Researcher: The target is holo-[acyl-carrier-protein] synthase from Agrobacterium fabrum.

Target sequence: MIIGLGSDLIDIRRVEKSIERFGERFTHRCFTDIERAKSDGRKNRAASYAKRFAAKEACSKALGTGLANGVFWKDMGVVNLPGGKPTMILTNGAGARLAAMLPAGHRANIHLTITDDFPYAQAFVIIEALPVNG

Starting minibinder: MSEELREEKKKFREYVKKIRKSFDKEFKILIKANPDDVSPEEKKKLKKMAKKNFKQFIEILKYIDENYIKRLKQ

This is the structural model for those sequences.
């Protein structure tokens, strides 16, 4: 069953300006080590960060908390599955919120769609609860 | 069971409505914040990108909802 969903649309140039102005202070505050390693190795570095920023915003909306109530930027990490499919791993306060949303005997499955077409990036998040035995 | 199926169909419509509302809100914020940066060409690009992604998102929602409906019928 669907237990949460959210979306976000962002201007890549705003993220680019934040990277230019604040550098690692911004990227270390908002992104996981995995996200920084992925994004810093890309030719279009700003677009990679912007997609992940939008994913975190969308995820916070899917949790129903926004970036509040113990849910912080780094607690919602974009990762890639084998074959390149993006998804999210939630830790700390975001992980606790996700666990609280799940019915007994259920596990979470997070569907993430991210895309960009300069100067815009967009993300969609669906949180699905699945029975642990199905 | 038919009441549960009717409620699930209503929930699906509400999910689609919620996401469309969220996109419309974000689009308005972008346009209002950067009026000089949203040329007719950029607006066209934004709509094309959003339409493609919205279609993909709706297909994922349908897939999840159909699987949930199948479980309810069992």
């Amino acid at each position: 069953m669907i237990i949460g969903l959210g979306s976000d649309l962002i201007d890549i140039r705003r993220v680019e300006k934040s990277i230019e102005r604040f550098g690692e202070r911004f990227t270390h505050r908002c992104f996981t080590d995995i996200e920084r390693a992925k994004s810093d190795g890309r030719k279009n570095r700003a677009a990679s960060y912007a997609k992940r920023f939008a994913a975190k915003e969308a995820c916070s909306k899917a949790l129903g908390t926004g970036l509040a109530n113990g849910v912080f930027w780094k607690d919602m990490g974009v990762v890639n599955l084998p074959g390149g499919k993006p998804t999210m791993i939630l830790t700390n306060g975001a992980g606790a919120r996700l666990a609280a949303m799940l019915p007994a005997g259920h596990r979470a499955n997070i569907h993430l769609t991210i895309t960009d077409d300069f100067p815009y990036a967009q993300a969609f998040v669906i949180i699905e609860a699945l029975p642990v035995n199905g | 069971m038919s009441e549960e199926l009717r409620e699930e169909k209503k929930k699906f419509r509400e999910y689609v409505k919620k996401i469309r509302k969220s996109f419309d809100k974000e689009f308005k914020i972008l346009i209002k914040a950067n009026p000089d940066d949203v040329s007719p060409e950029e607006k066209k690009k934004l709509k094309k990108m959003a339409k493609k992604n919205f279609k993909q998102f709706i297909e994922i929602l349908k897939y999840i909802d159909e699987n949930y409906i199948k479980r309810l019928k069992q």

Modeller: Every structure and binding effect here is computed, not measured.

Researcher: Any predicted binding penalty from S22K+K45M?

Modeller: Yes, a large one. Binder Ser22 hydrogen-bonds to target Ser7 beforehand, while binder Lys45 grazes target Asp117 and Phe118. The variant cannot be placed reliably, so its contacts offer no explanation.

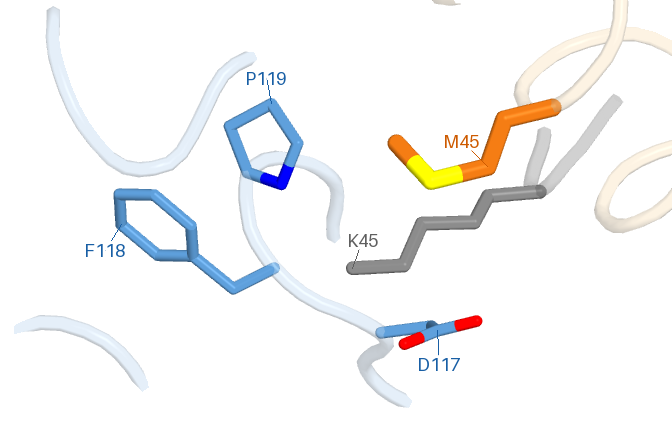
K45M near target Asp117, Phe118 and Pro119, with the old side chain gray, the new one orange and target residues blue. Dashes in these pictures mark polar contacts in a single prediction; only those that persist from model to model count as bonds in the text.

Researcher: What's the modelled outcome of I19M+E26D?

Modeller: An improvement, making this the template. In the first helix, Met19 keeps isoleucine's packing on target Leu5, Gly6, Ser7 and Phe124. Asp26 retains the salt bridge to target Lys61, stays near the like-charged Asp8, and adds packing on Leu9. A shorter acid may fit more snugly, though either replacement could be responsible.

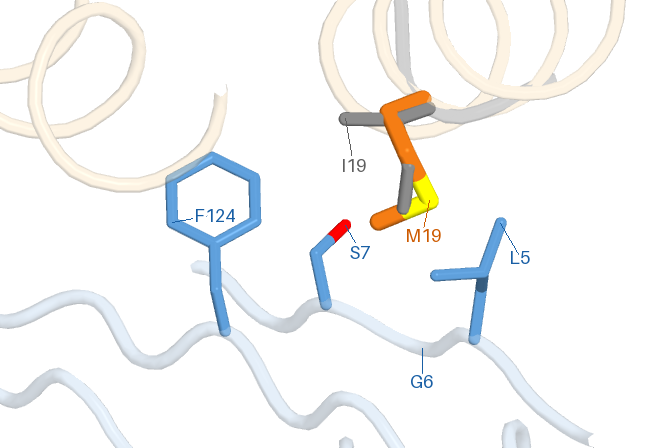
I19M with target Leu5, Gly6, Ser7 and Phe124.

Researcher: Verdict on N34K?

Modeller: Neutral in the prediction, so the template stays. The binder's loop asparagine only brushes target Asp11. Lysine sits near the similarly positive target Arg13, apparently at little cost.

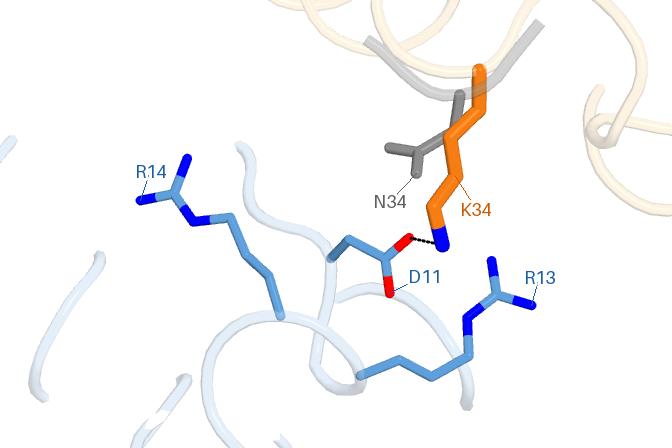
N34K with target Asp11, Arg13 and Arg14.

Researcher: Is I64V+Y68R expected to be deleterious to binding?

Modeller: Yes, deleterious. In the second helix, the smaller Val64 still meets target Ile2, His111 and Glu128 but loses Ile126. Arg68 hardly reaches target Met1, where tyrosine packs. Thinner nonpolar packing is a plausible cause.

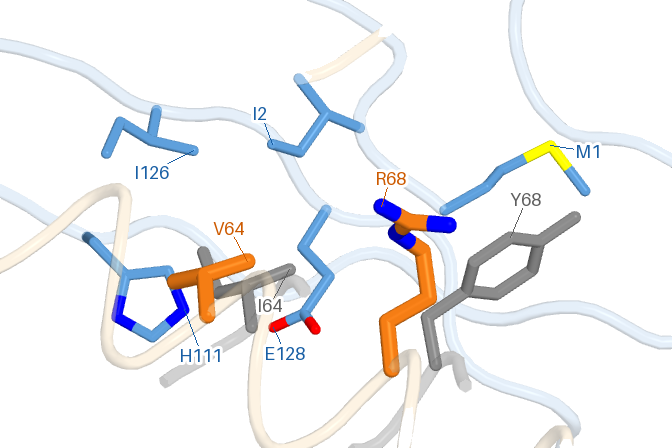
I64V+Y68R with target Met1, Ile2, His111, Ile126 and Glu128.

Researcher: Any computed penalty from I64H?

Modeller: Yes, a severe one. Histidine gains a hydrogen bond to target His111 but gives up packing on Ile2 and Ile126, and binder Ile60 loses target His111. A polar ring seems a poor substitute for an aliphatic side chain here.

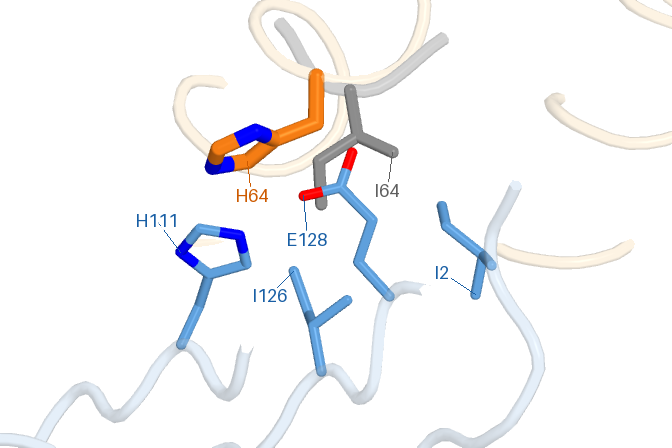
I64H with target Ile2, His111, Ile126 and Glu128.

Researcher: What's the predicted outcome of E42D+L46P?

Modeller: No meaningful shift. Shortening Glu42 removes its salt bridge to target Arg13 and hydrogen bond to Tyr120. Pro46 keeps target Tyr120 and trades Leu9 for Phe118 and Pro119. Proline usually strains a helix, but the new packing may offset the losses.

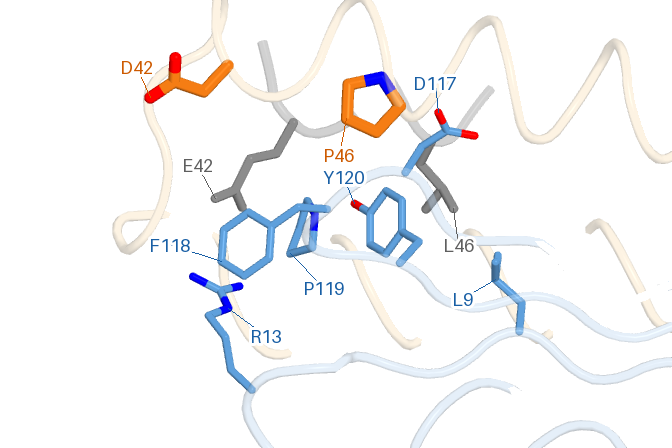
E42D+L46P with target Leu9, Arg13, Phe118, Pro119 and Tyr120.

Researcher: Verdict on D37W+E42Y?

Modeller: Detrimental, as modelled. Trp37 reaches from the binder's loop to target Tyr120, where aspartate has no lasting contact, but Tyr42 loses glutamate's polar links. The previous variant tolerates losing those, so the added bulk may matter more.

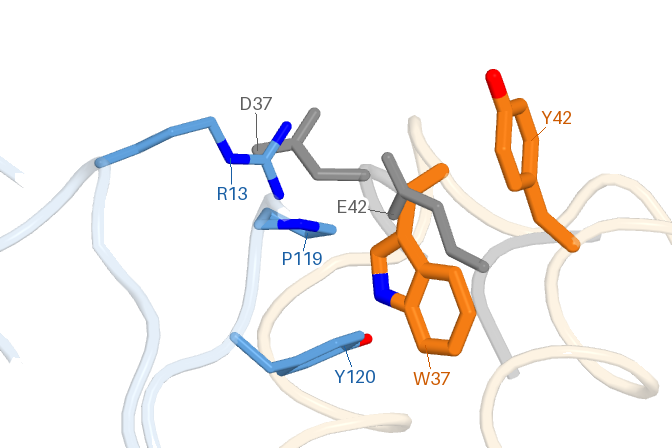
D37W+E42Y with target Arg13, Pro119 and Tyr120.

Researcher: Is D26I+F54W deleterious in the prediction?

Modeller: Yes, strongly. In the template, Asp26 pairs with target Lys61 and Phe54 rests on target Phe124. Isoleucine cannot form that salt bridge, and tryptophan needs more room. Either might hurt, but the variant's placement is too uncertain to tell.

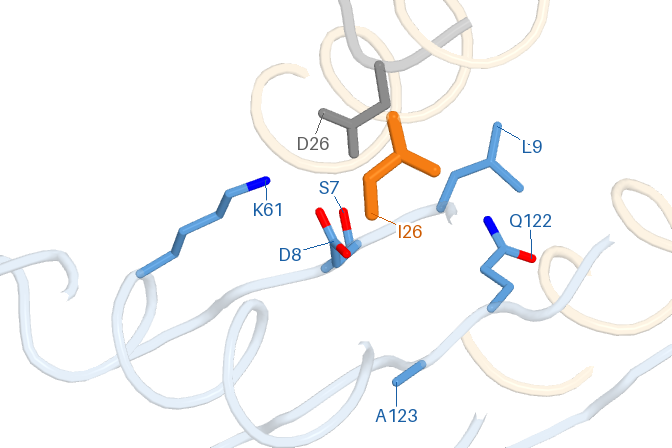
D26I, overlaid on the template's pose, with target Ser7, Asp8, Leu9 and Lys61.

Researcher: Any expected penalty from R71G?

Modeller: None, and no bonus either. Arginine, near the binder's end, leans on target Pro131, and glycine loses that contact. It appears dispensable.

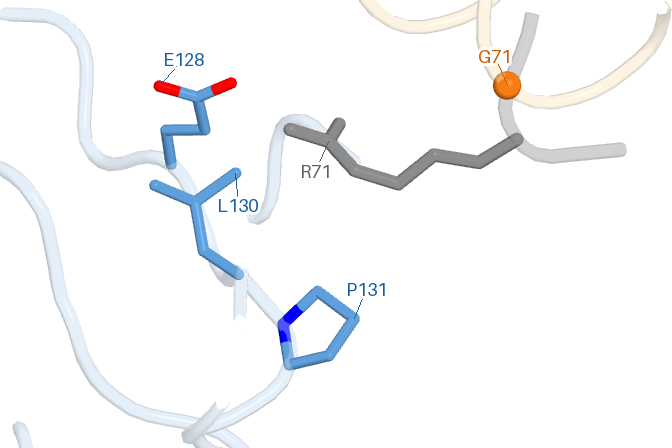
R71G with target Glu128, Leu130 and Pro131.

Researcher: What's the computed outcome of Y68F?

Modeller: Essentially no change. Without its hydroxyl, the ring no longer stays against target Met1. That contact seems minor, which casts some suspicion on the valine in I64V+Y68R, although arginine is never tested alone.

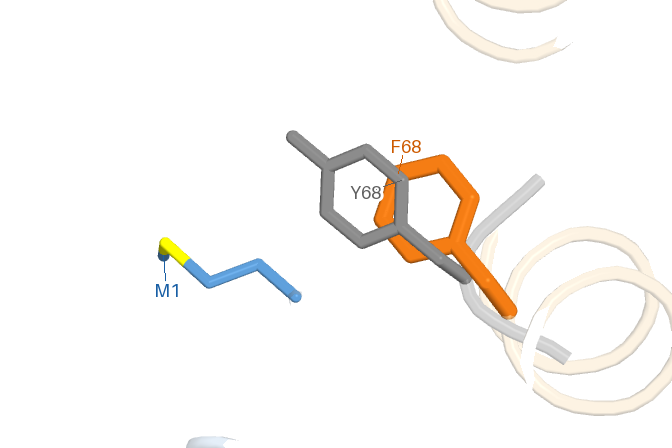
Y68F with target Met1.

Researcher: Verdict on V38F+N53Y?

Modeller: Highly detrimental to predicted binding. Val38, in the binder's loop, only skims target Tyr120, but Asn53 hydrogen-bonds to target Thr113 and Gln122 and packs on Thr115 and Phe124. A large ring might disrupt that close polar fit. No trustworthy arrangement emerges, though, and Phe38 may contribute.

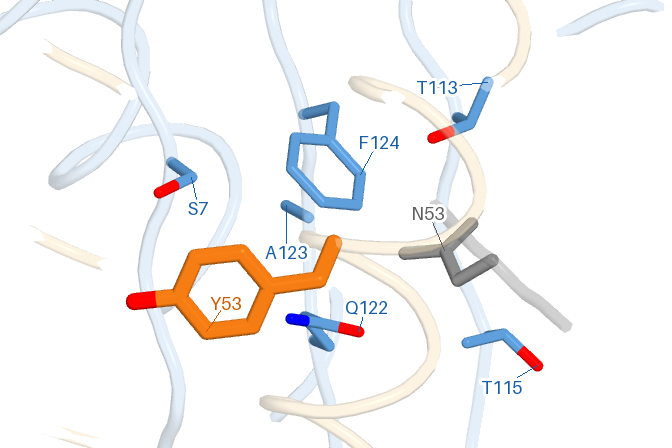
N53Y, overlaid on the template's pose, with target Thr113, Thr115, Gln122 and Phe124.

Researcher: Is A50H+F57R predicted to be deleterious?

Modeller: Yes. His50, like alanine, scarcely meets target Gln122. Phe57 covers target Leu5, Phe124 and Ile126, whereas arginine keeps only Phe124, and binder Met19 also loses target Leu5 and Gly6. A charge probably suits this hydrophobic patch badly, though histidine may share the blame.

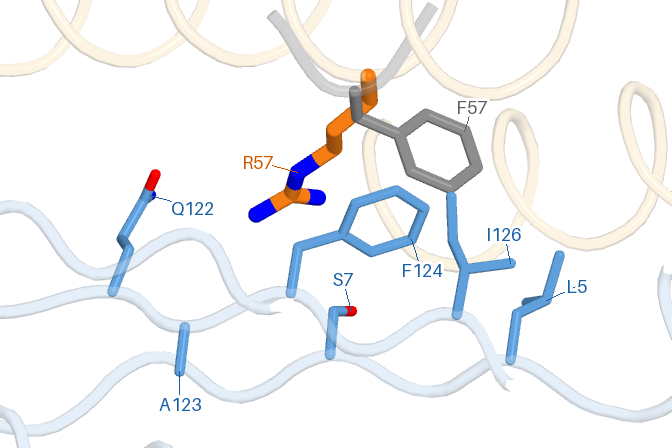
F57R with target Leu5, Phe124 and Ile126.

Researcher: Any modelled penalty from A33D+M49V?

Modeller: None, nor any gain. Asp33 just reaches target Arg14, where alanine has no stable contact. Met49 spans target Thr115, Asp116, Asp117, Tyr120 and Ala121, while valine keeps only Asp117. The contacts don't explain why that loss costs so little.

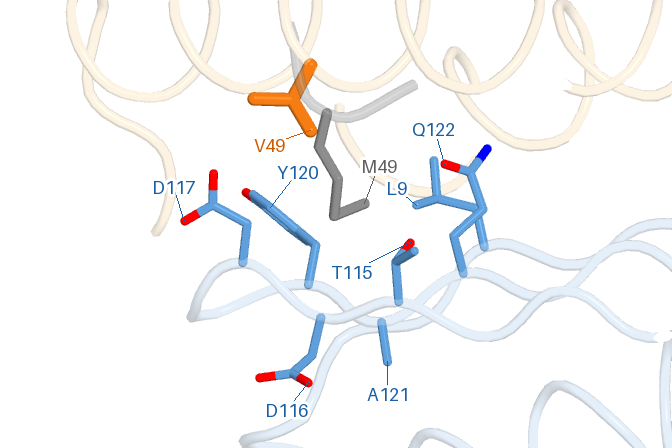
M49V with target Thr115, Asp116, Asp117, Tyr120 and Ala121.

Researcher: What's the expected outcome of K18L+K45E?

Modeller: A reduction. Leu18 loses lysine's faint touch on target Leu5, and Glu45 loses the hydrogen bond to the backbone of target Phe118. That bond also disappears in neutral variants, so placing an acid near target Asp117 may matter more, though the replacements aren't separated.

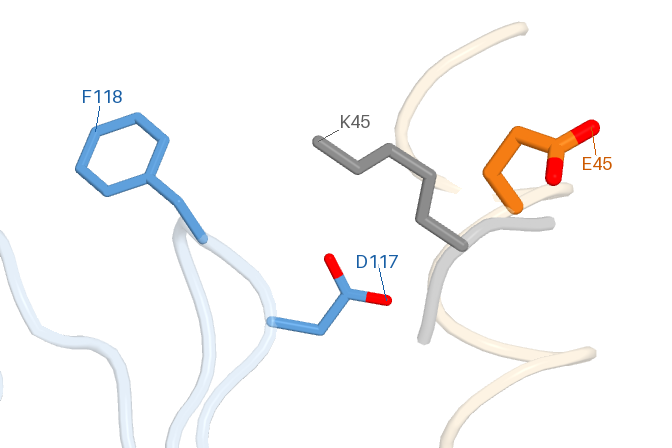
K45E with target Asp117 and Phe118.

Researcher: Verdict on L46A?

Modeller: Predicted to be beneficial, and it becomes the template. Alanine keeps target Tyr120 and releases Leu9. Binder Val38 now packs on target Pro119, the backbone of binder Ala50 hydrogen-bonds to target Gln122, and binder Asn53 bonds to target Asp117. Less bulk may let the helix settle better, despite some lost contacts, including binder Ser22's bond to target Ser7.

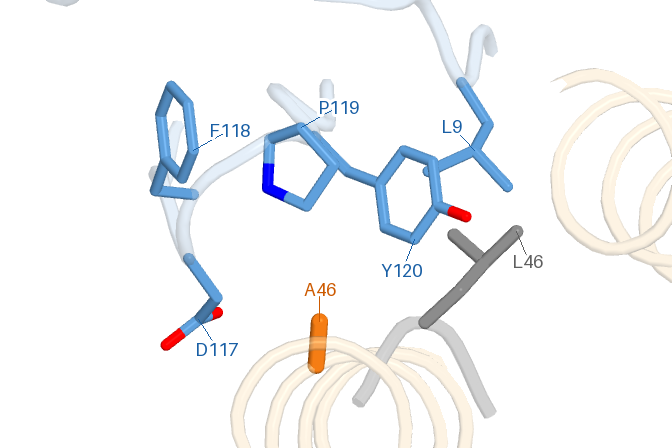
L46A with target Leu9, Asp117, Pro119 and Tyr120.

Researcher: Is A50Y+R71K deleterious to modelled binding?

Modeller: Yes. Tyr50 packs on target Phe124 in place of alanine's backbone bond to Gln122. The binder shifts, losing the new Val38 and Asn53 contacts. Lys71 drops only faint contacts, and glycine is tolerated there, so tyrosine's size is the likelier cause.

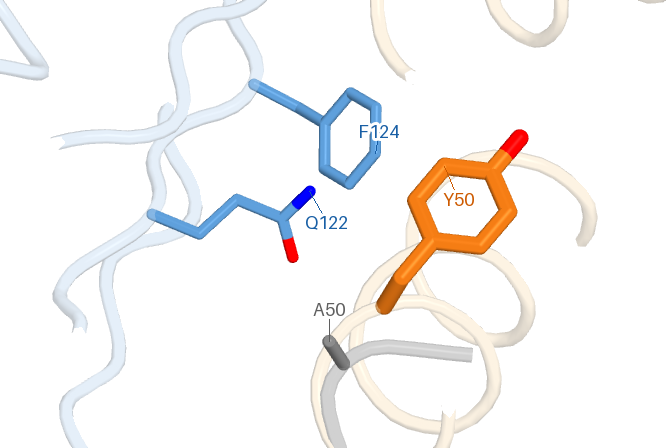
A50Y with target Gln122 and Phe124.

Researcher: Any predicted penalty from S22Q+A50S?

Modeller: None; it's a bonus, and both are kept. Ser22 barely reaches target Ser7 in the template, whereas the longer Gln22 hydrogen-bonds to its side chain and backbone and packs on Gly6. Ser50 bonds to target Gln122, as alanine's backbone does, with little added bulk. Binder Phe23 also gains target Ser7, Gln122 and Phe124. Neither replacement can take sole credit.

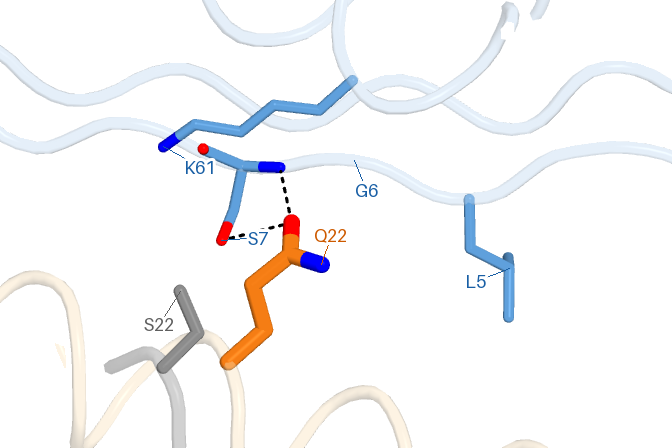
S22Q with target Leu5, Gly6, Ser7 and Lys61.

Researcher: Which design is best overall?

Modeller: That last one, carrying I19M+S22Q+E26D+L46A+A50S. It is predicted to bind far better than the start, with a confidently modelled interface.

Final sequence: MSEELREEKKKFREYVKKMRKQFDKDFKILIKANPDDVSPEEKKKAKKMSKKNFKQFIEILKYIDENYIKRLKQ

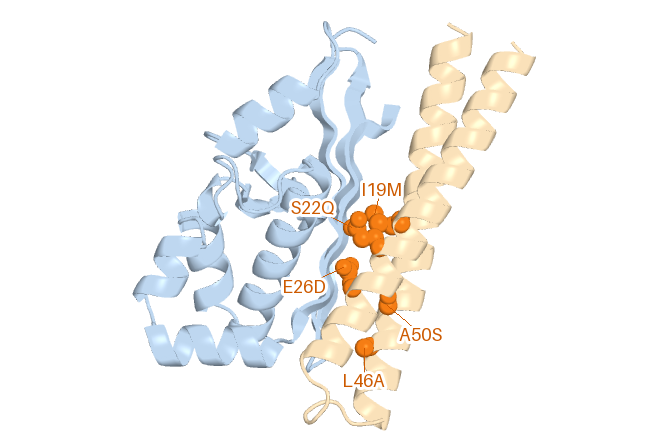
The final complex, with the target pale blue, the binder pale orange and side chains that differ from the start as orange spheres.

Researcher: What does this target want from a binder?

Modeller: The predictions favor hydrophobic cover for the target's strand residues Ile2, Leu5, Phe124 and Ile126, supplied by binder Tyr15, Met19, Phe23, Phe57, Ile60, Leu61 and Ile64. Binder Phe27 and Leu30 cover target Leu9.

Alongside that, they favor well-fitted polar groups: binder Gln22 at target Ser7, Asp26 at target Lys61, Ser50 and Asn53 at target Gln122, and Lys45 at target Asp117. Small side chains suit binder positions 46 and 50, while 34, 68 and 71 tolerate some change.

The clearest thing to avoid is histidine at binder position 64. On evidence from paired replacements, the predictions also disfavor rings at 50 or 53, added bulk at 37 and 42, arginine at 57, lysine at 22, and losing the acid at 26 or the positive charge at 45.